Designing an antibody Fv against a SpoVG family protein

Our target was a SpoVG family protein from Hyphomicrobiales: MQIIAIRPETGGRTLARFDLQLVGGVRLYNLKLMERPDGSRRVFAPSAFGSAAATFQTEVAQEIVRAAGVALGEKTSDRSAA

The starting Fv, numbered sequentially along its heavy (H:) and light (L:) chains, was: VH: QVQLQESGPGLVKPSETLSLTCTVSGFSIRHSEWHWVRQAPGKGLEWLGVILRSGNTLYNTPFTSRLTISVDTSKNQFSLKLSSVTAADTAVYYCARLENDAFAHWGQGTLVTVSS VL: EIVLTQSPDFQSVTPKEKVTITCRASQSVSNYLHWYQQKPDQSPKLLIKHASTLASGIPSRFSGSGSGTDFTLTINSLEAEDAATYYCQQGNSLPFTFGQGTKLEIK

In silico complex, binder last:
């Protein structure tokens, strides 16, 4: 998966909005990266007609959150050199 | 009302470090992201970089080795340091903040001349 | 990096005429295209956000249109105070980029 575009957001618990390329030619737009009070982060798709346009299994959501963080200049953990 | 004001030396010698500070009023600096933009005399606007609420920085590609943006929360200020300057770094420097995805808030700008 | 190309680079215009300035993006920026006005020795001033939304306090003679890669700024009856340089800027993805500018002068 790959971050196509990312935009920081001012104020609130939303850190950024971003667009995501998945395998199989699927693109998701305007995903939301949010930070909880404990510092943990979640990804949400936009709502359509009162419900989320997509949801993510835990492992996929964690990978998306990590990719968005890297696009925002966060350092990755490198386990291969340990 | 968010207000931004640049300050720093107007003259910097070649090979030295350009250092500027932006003082933020009417808003807590830790609750937003903060940008630097510059404009060489008679030229267009050039985005330099941003410091995010996380403290992480993103710099425009030509500046990745020379630019440092940092925040001083106690003074409600953020700063720019650009090392190893040349005449090409002579410009008006602006600090700026997004509102609803666009740069609605700009400092007045400060001219920095790089000259012997 | 997303390159924004403005056209024209320069235009000399008679008051009350209609002015059109274009901005083309090297890849889609959706509606995250913003327009700024800059007068000599002043900071840039936000005119239009999200391609077509007028910023607060901006006269209605300014309008914007477009999405994706092709965008237009229109001034529908030029006033003398509209002499300035106009910039488009993409806010779709970091790093943000500006067009090269369009300088507008009054005849």
């Amino acid at each position: 998966m790959q971050i196509i575009a990312i935009r920081p957001e001012t104020g609130g618990r939303t850190l950024a909005r971003f667009d995501l390329q998945l395998v199989g030619g699927v693109r998701l737009y305007n995903l939301k990266l949010m930070e909880r009070p404990d510092g943990s982060r979640r990804v949400f798709a936009p709502s359509a007609f009162g419900s989320a346009a997509a949801t993510f299994q835990t492992e996929v959501a964690q990978e998306i959150v990590r990719a968005a963080g890297v696009a925002l200049g966060e350092k990755t953990s490198d386990r291969s050199a340990a | 009302q968010v207000q931004l004001q640049e300050s720093g030396p107007g003259l910097v010698k070649p090979s030295e470090t350009l250092s500027l500070t932006c003082t933020v009023s009417g808003f807590s600096i830790r609750h937003s992201e903060w940008h630097w933009v510059r404009q060489a005399p008679g030229k267009g606007l050039e985005w330099l970089g941003v410091i995010l609420r996380s403290g992480n920085t993103l710099y425009n590609t030509p500046f990745t080795s020379r630019l440092t943006i940092s925040v001083d929360t106690s003074k409600n200020q953020f700063s720019l340091k650009l090392s190893s300057v040349t005449a090409a770094d002579t410009a008006v420097y602006y600090c700026a903040r997004l509102e609803n995805d666009a740069f609605a808030h700009w400092g007045q700008g400060t001219l920095v001349t790089v000259s012997s | 990096e997303i390159v924004l190309t403005q056209s024209p680079d320069f235009q000399s215009v008679t008051p009350k005429e209609k002015v059109t300035i274009t901005c083309r993006a090297s890849q889609s920026v959706s509606n995250y295209l913003h327009w700024y006005q800059q007068k000599p020795d002043q900071s840039p001033k936000l005119l239009i956000k999200h391609a077509s939304t007028l910023a607060s306090g901006i006269p209605s003679r300014f309008s914007g249109s477009g999405s994706g890669t092709d965008f237009t700024l229109t001034i529908n009856s030029l006033e003398a105070e509209d002499a300035a340089t106009y910039y488009c800027q993409q806010g779709n993805s970091l790093p943000f980029t500006f067009g090269q500018g369009t300088k507008l002068e009054i005849k």

Nobody measured binding here; every structure and outcome came from computational prediction.

The first design changed S to N at position L:93, in CDR-L3, and it ranked worse than the start. Neither antibody could be placed reliably on the target, so no contact explained the drop. The start remained the incumbent, our best design so far.

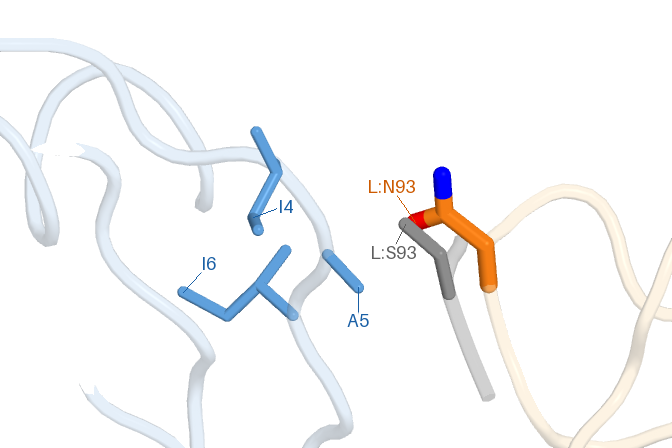
Here is S to N at position L:93 near target I4, A5 and I6, with the old side chain gray, the new one orange and the target residues blue. Throughout, dashed lines are the polar contacts of just the one model drawn; the discussion ignores those that don't recur across predictions.

Next came F to Y at position L:96, and computed binding stayed about level. With or without this extra hydroxyl in CDR-L3, the binding mode was uncertain, and the incumbent stayed.

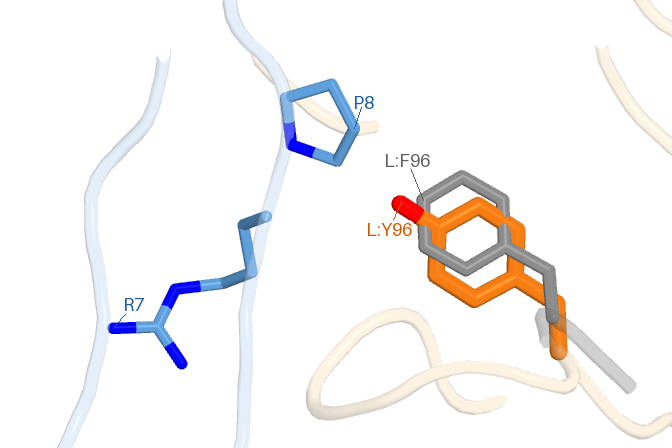
This is F to Y at position L:96, with target R7 and P8.

The third design combined E to N at position H:33 with N to Y at position L:92. Computed binding went up sharply, and this became the incumbent. Now there was a credible complex to look at. In CDR-H1, H:N33 rested against T10 in a target loop. In CDR-L3, L:Y92 lay on the target's strand residues A5 and D19, hydrogen bonding to D19 through its side chain and to target R7 through its backbone. Tyrosine plausibly supplied both surface and reach, while removing a glutamate may have eased repulsion near target E9. The mutations arrived together, so neither could take sole credit.

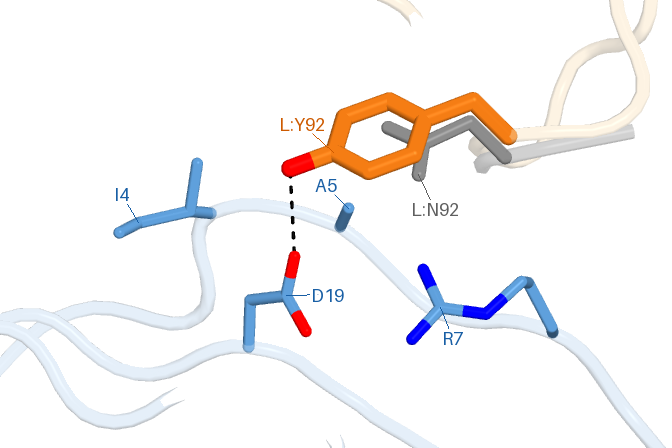
Target I4, A5, R7 and D19 accompany N to Y at position L:92.

On that background came S to A at position H:32, S to T at position L:52 and Y to F at position L:92. The design ranked far worse and was dropped. Beforehand, H:S32 had only grazed target T10 and L:S52 had no consistent partner, whereas L:Y92 had bonded to target D19. Afterwards, no dependable complex emerged. The missing hydroxyl was a natural suspect, though this design did not isolate it.

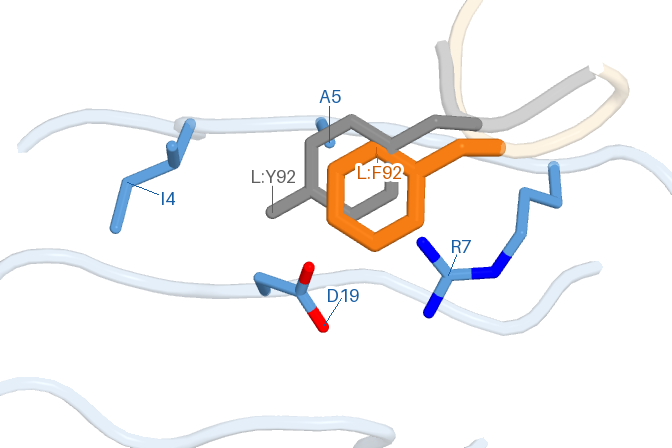
We see Y to F at position L:92 beside target I4, A5, R7 and D19.

Pairing R to S at position H:53 with Y to N at position L:32 gave a poorer predicted binder, so the incumbent held. From CDR-H2, H:R53 had hydrogen bonded to the target backbone at E9, G12 and T14; serine, presumably too short, made no lasting contact. In CDR-L1, L:Y32 had leaned on target R7, which asparagine merely brushed. The antibody also shifted, losing contacts with target A5, I6 and G73.

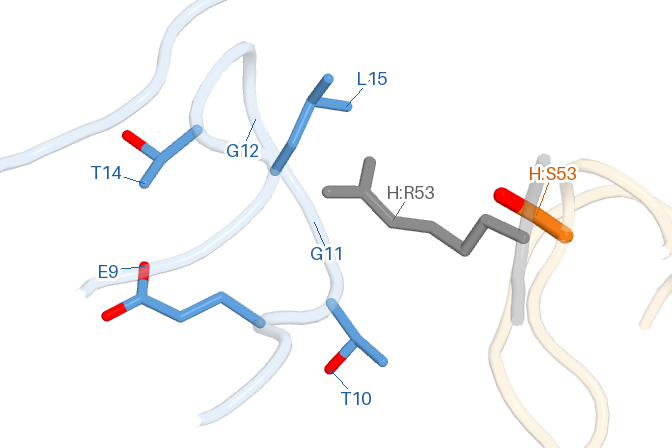
Here R to S at position H:53 appears with target E9 through G12, T14 and L15.

Then came Y to D at position L:92 and L to S at position L:94. Computed binding went down steeply, and neither was kept. In the incumbent, L:L94 sat against target P8 and shared a backbone hydrogen bond with target I6. The mutant had no trustworthy placement. Two small polar residues probably gave up useful packing, and the aspartate may have repelled target D19.

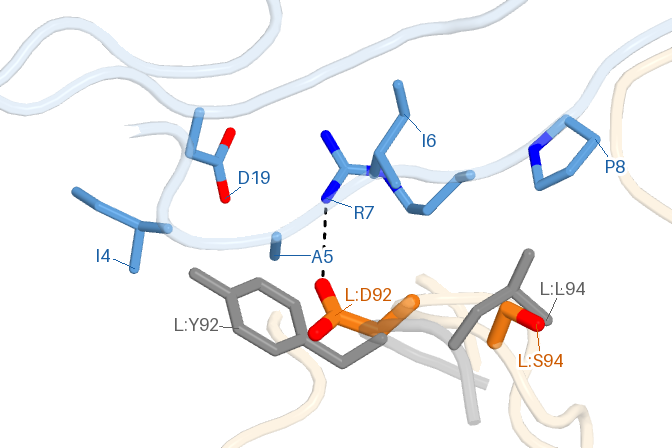
This view shows Y to D at position L:92 and L to S at position L:94, with target I4 through P8 and D19.

The seventh design carried N to H at position H:33, Y to F at position L:92 and S to N at position L:93. It was predicted to bind more weakly and was set aside. Histidine traded target T10 for P8, E9 and L15, bonding to the backbone of the latter two. L:N93 preserved serine's contacts with target A5 and I6, but L:F92 lost target D19. Apparently the new heavy-chain contacts did not offset the costs.

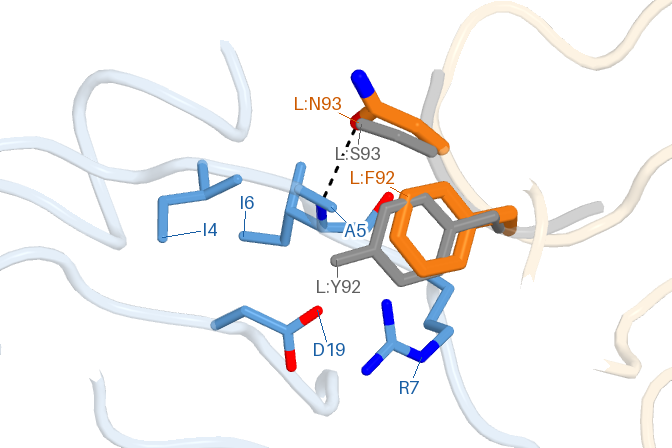
Y to F at position L:92 and S to N at position L:93 are drawn with target I4 through R7 and D19.

A single mutation followed, L to I at position L:94. It gave a better predicted binder, which became the incumbent. Both residues touched target P8 and made the backbone bond to target I6, while H:N33 and H:L58 lost their packing against target T10 and G73, respectively. Isoleucine's branching may suit an extended backbone, but the contacts did not explain the gain.

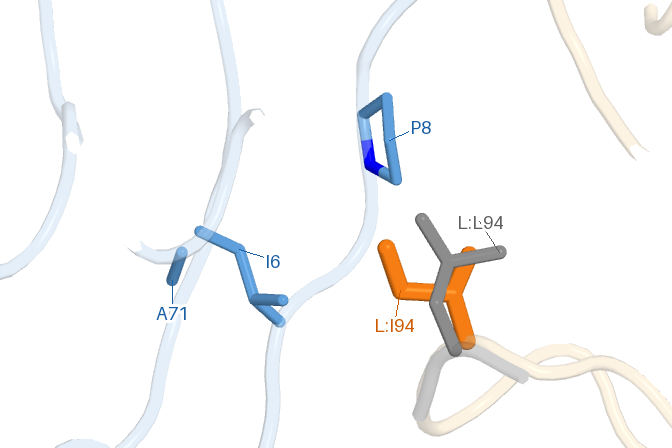
Here is L to I at position L:94, with target I6, P8 and A71.

The next design took L to G at position H:52, L to R at position H:98 and Y to L at position L:32. It ranked far worse and was discarded. H:L52 had nestled against target P8 and L72, and glycine held neither. L:L32 still met target R7 but lacked tyrosine's hydrogen bond to target N30. In CDR-H3, H:R98 bonded to the backbone of target P8, a residue leucine had only skimmed. Lost hydrophobic packing was one likely cost among several.

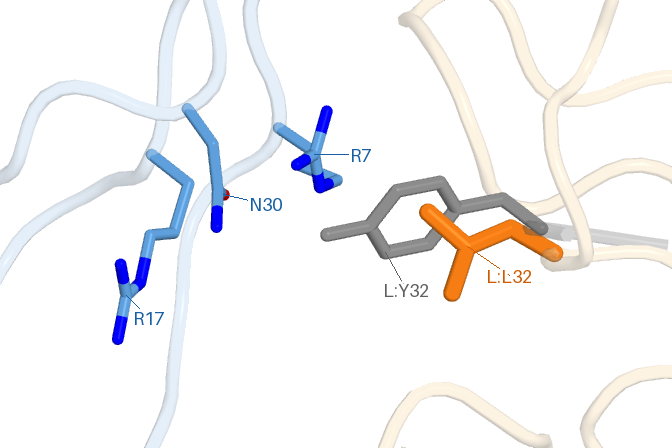
Target R7, R17 and N30 are shown with Y to L at position L:32.

Together, H to R at position H:31, N to M at position H:33 and I to L at position L:94 were expected to reduce affinity, and the incumbent stood. Either residue at H:31 made only glancing contact with the target loop. Methionine lay against target P8 and E9 but gave up asparagine's hydrogen bond to the E9 backbone. The leucine kept the same contacts yet undid the earlier gain, so the blame may have been shared.

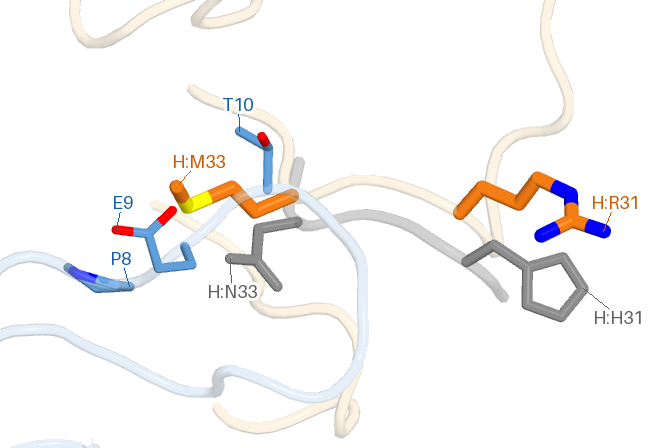
This shows N to M at position H:33 and H to R at position H:31, near target P8, E9 and T10.

With L to H at position H:58 and Y to I at position L:92, the antibody was predicted to bind far more weakly, and neither mutation went forward. H:L58 had pressed against L72 in a target helix, where histidine made only faint contact. L:I92 retained the backbone bond to target R7 but lost tyrosine's packing and its bond to target D19. Two separate patches seemed to loosen at once.

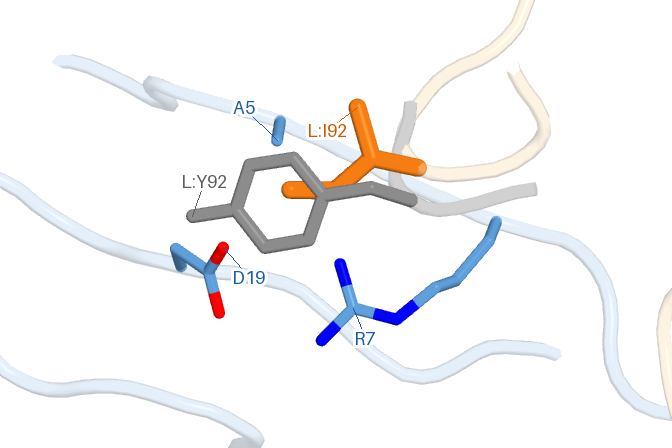
We see Y to I at position L:92 with target A5, R7 and D19.

On its own, N to R at position H:33 sent computed binding down sharply, leaving the incumbent in place. The hydrogen bond moved from the backbone of target E9 to that of P8, and arginine lay against E9. Although H:L52 and H:R53 gained contacts with E9 too, the former lost target L72 and the latter lost contacts with target G11 and G12. You might expect a positive charge to help beside glutamate, but its bulk apparently disturbed its neighbours.

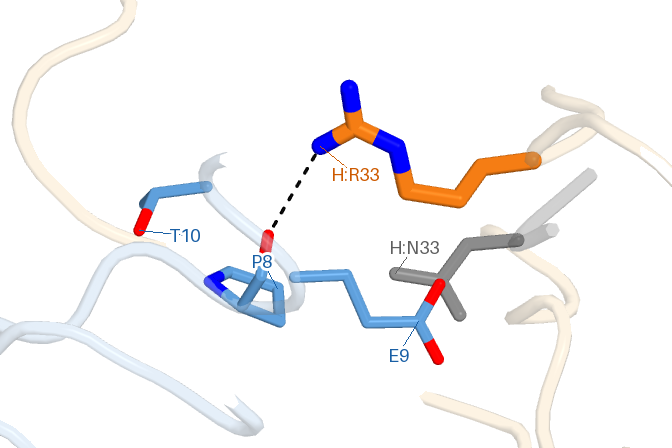
Here N to R at position H:33 is drawn beside target P8, E9 and T10.

Changing N to G at position H:56 left the ranking essentially unchanged, so the asparagine stayed. It had rested on target G73 and E74, which glycine hardly reached. Elsewhere, H:S54 gained a hydrogen bond to target E74 and H:R53 one to the backbone of target T10, perhaps compensating.

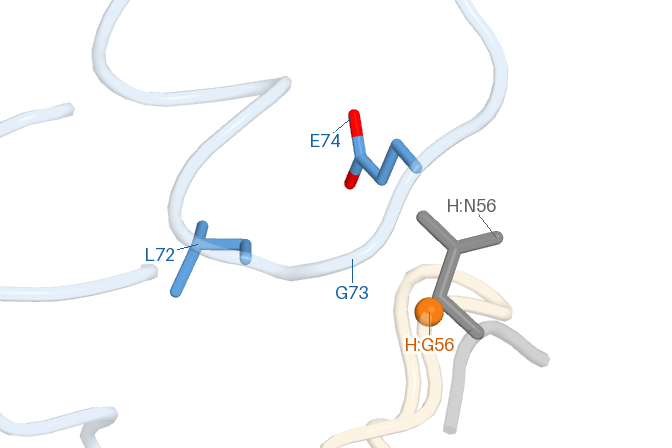
Target L72, G73 and E74 appear with N to G at position H:56.

Then Y to F at position L:92 was made alone. It gave a much poorer predicted binder and was rejected. The ring still covered target A5 and R7, and the backbone bond survived, but both packing and hydrogen bonding to target D19 vanished. This isolated the hydroxyl, whose value most likely lay in that bond.

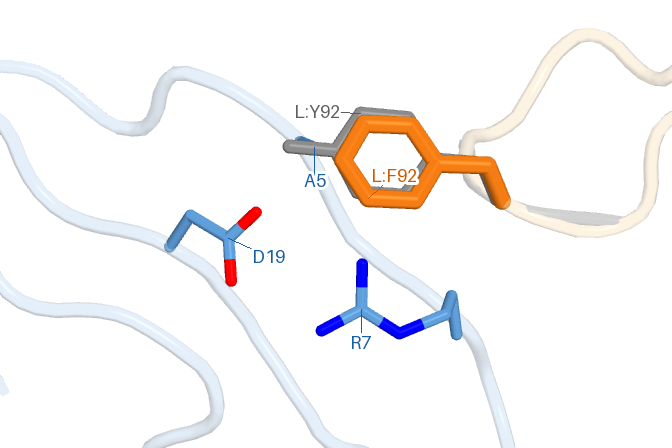
This is Y to F at position L:92, alongside target A5, R7 and D19.

Another design combined S to T at position H:54, S to N at position L:93 and I to L at position L:94. It was predicted to bind more tightly and became the incumbent. H:S54 had lacked a stable partner, whereas threonine, with its extra methyl, reached target L15. L:N93 kept the contacts with target A5 and I6, L:L94 kept target P8 but lost the backbone bond to I6, and H:N33 regained target T10. Threonine was a tempting explanation, since both light-chain residues had fared worse in other backgrounds, but it was never tested alone.

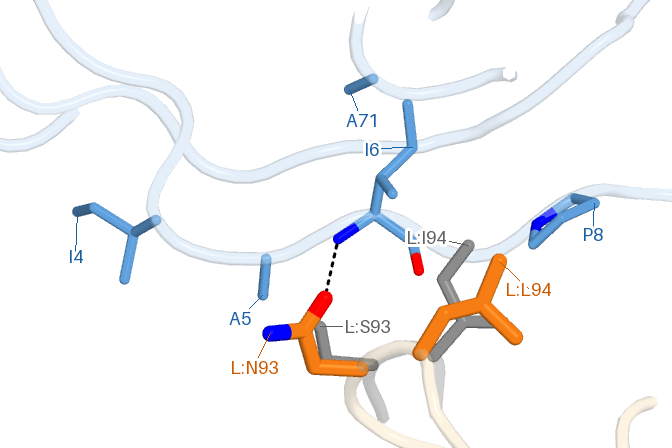
S to N at position L:93 and I to L at position L:94 are shown with target I4, A5, I6, P8 and A71.

That design was the best overall, ranking far better than the start: VH: QVQLQESGPGLVKPSETLSLTCTVSGFSIRHSNWHWVRQAPGKGLEWLGVILRTGNTLYNTPFTSRLTISVDTSKNQFSLKLSSVTAADTAVYYCARLENDAFAHWGQGTLVTVSS VL: EIVLTQSPDFQSVTPKEKVTITCRASQSVSNYLHWYQQKPDQSPKLLIKHASTLASGIPSRFSGSGSGTDFTLTINSLEAEDAATYYCQQGYNLPFTFGQGTKLEIK

It differed from the start by carrying H:N33, H:T54, L:Y92 and L:N93, and its interface was predicted with confidence.

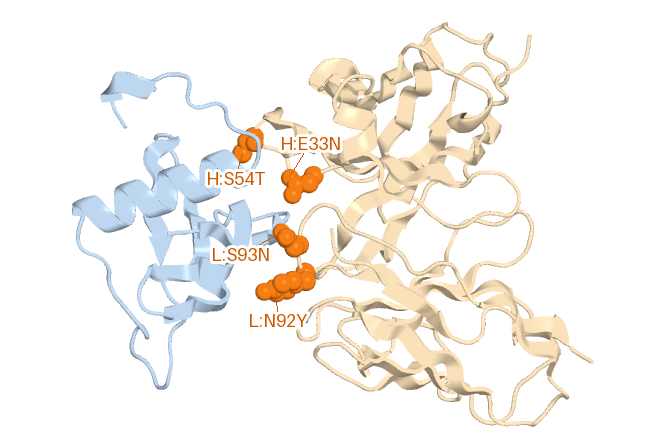
The whole final complex has the target in pale blue, the binder in pale orange and the side chains that differ from the start as orange spheres.

So what did this target want? Most clearly, the predictions favored tyrosine at L:92, with its ring over target A5 and R7 and its hydroxyl at D19. Along the target loop from E9 to T14, they favored side chains that hydrogen bond to backbone: a compact asparagine at H:33 and, judging from a combined mutation, a long arginine at H:53. Combined mutations also supported tyrosine at L:32 against target R7, leucines at H:52 and H:58 against target L72, and perhaps threonine at H:54 against target L15. Leucine or isoleucine at L:94 covered target P8, while L:93 seemed to depend on context and H:56 tolerated glycine. The predictions argued against removing the L:92 hydroxyl, crowding H:33 with arginine and, less directly, trading those hydrophobic contacts for small or polar residues.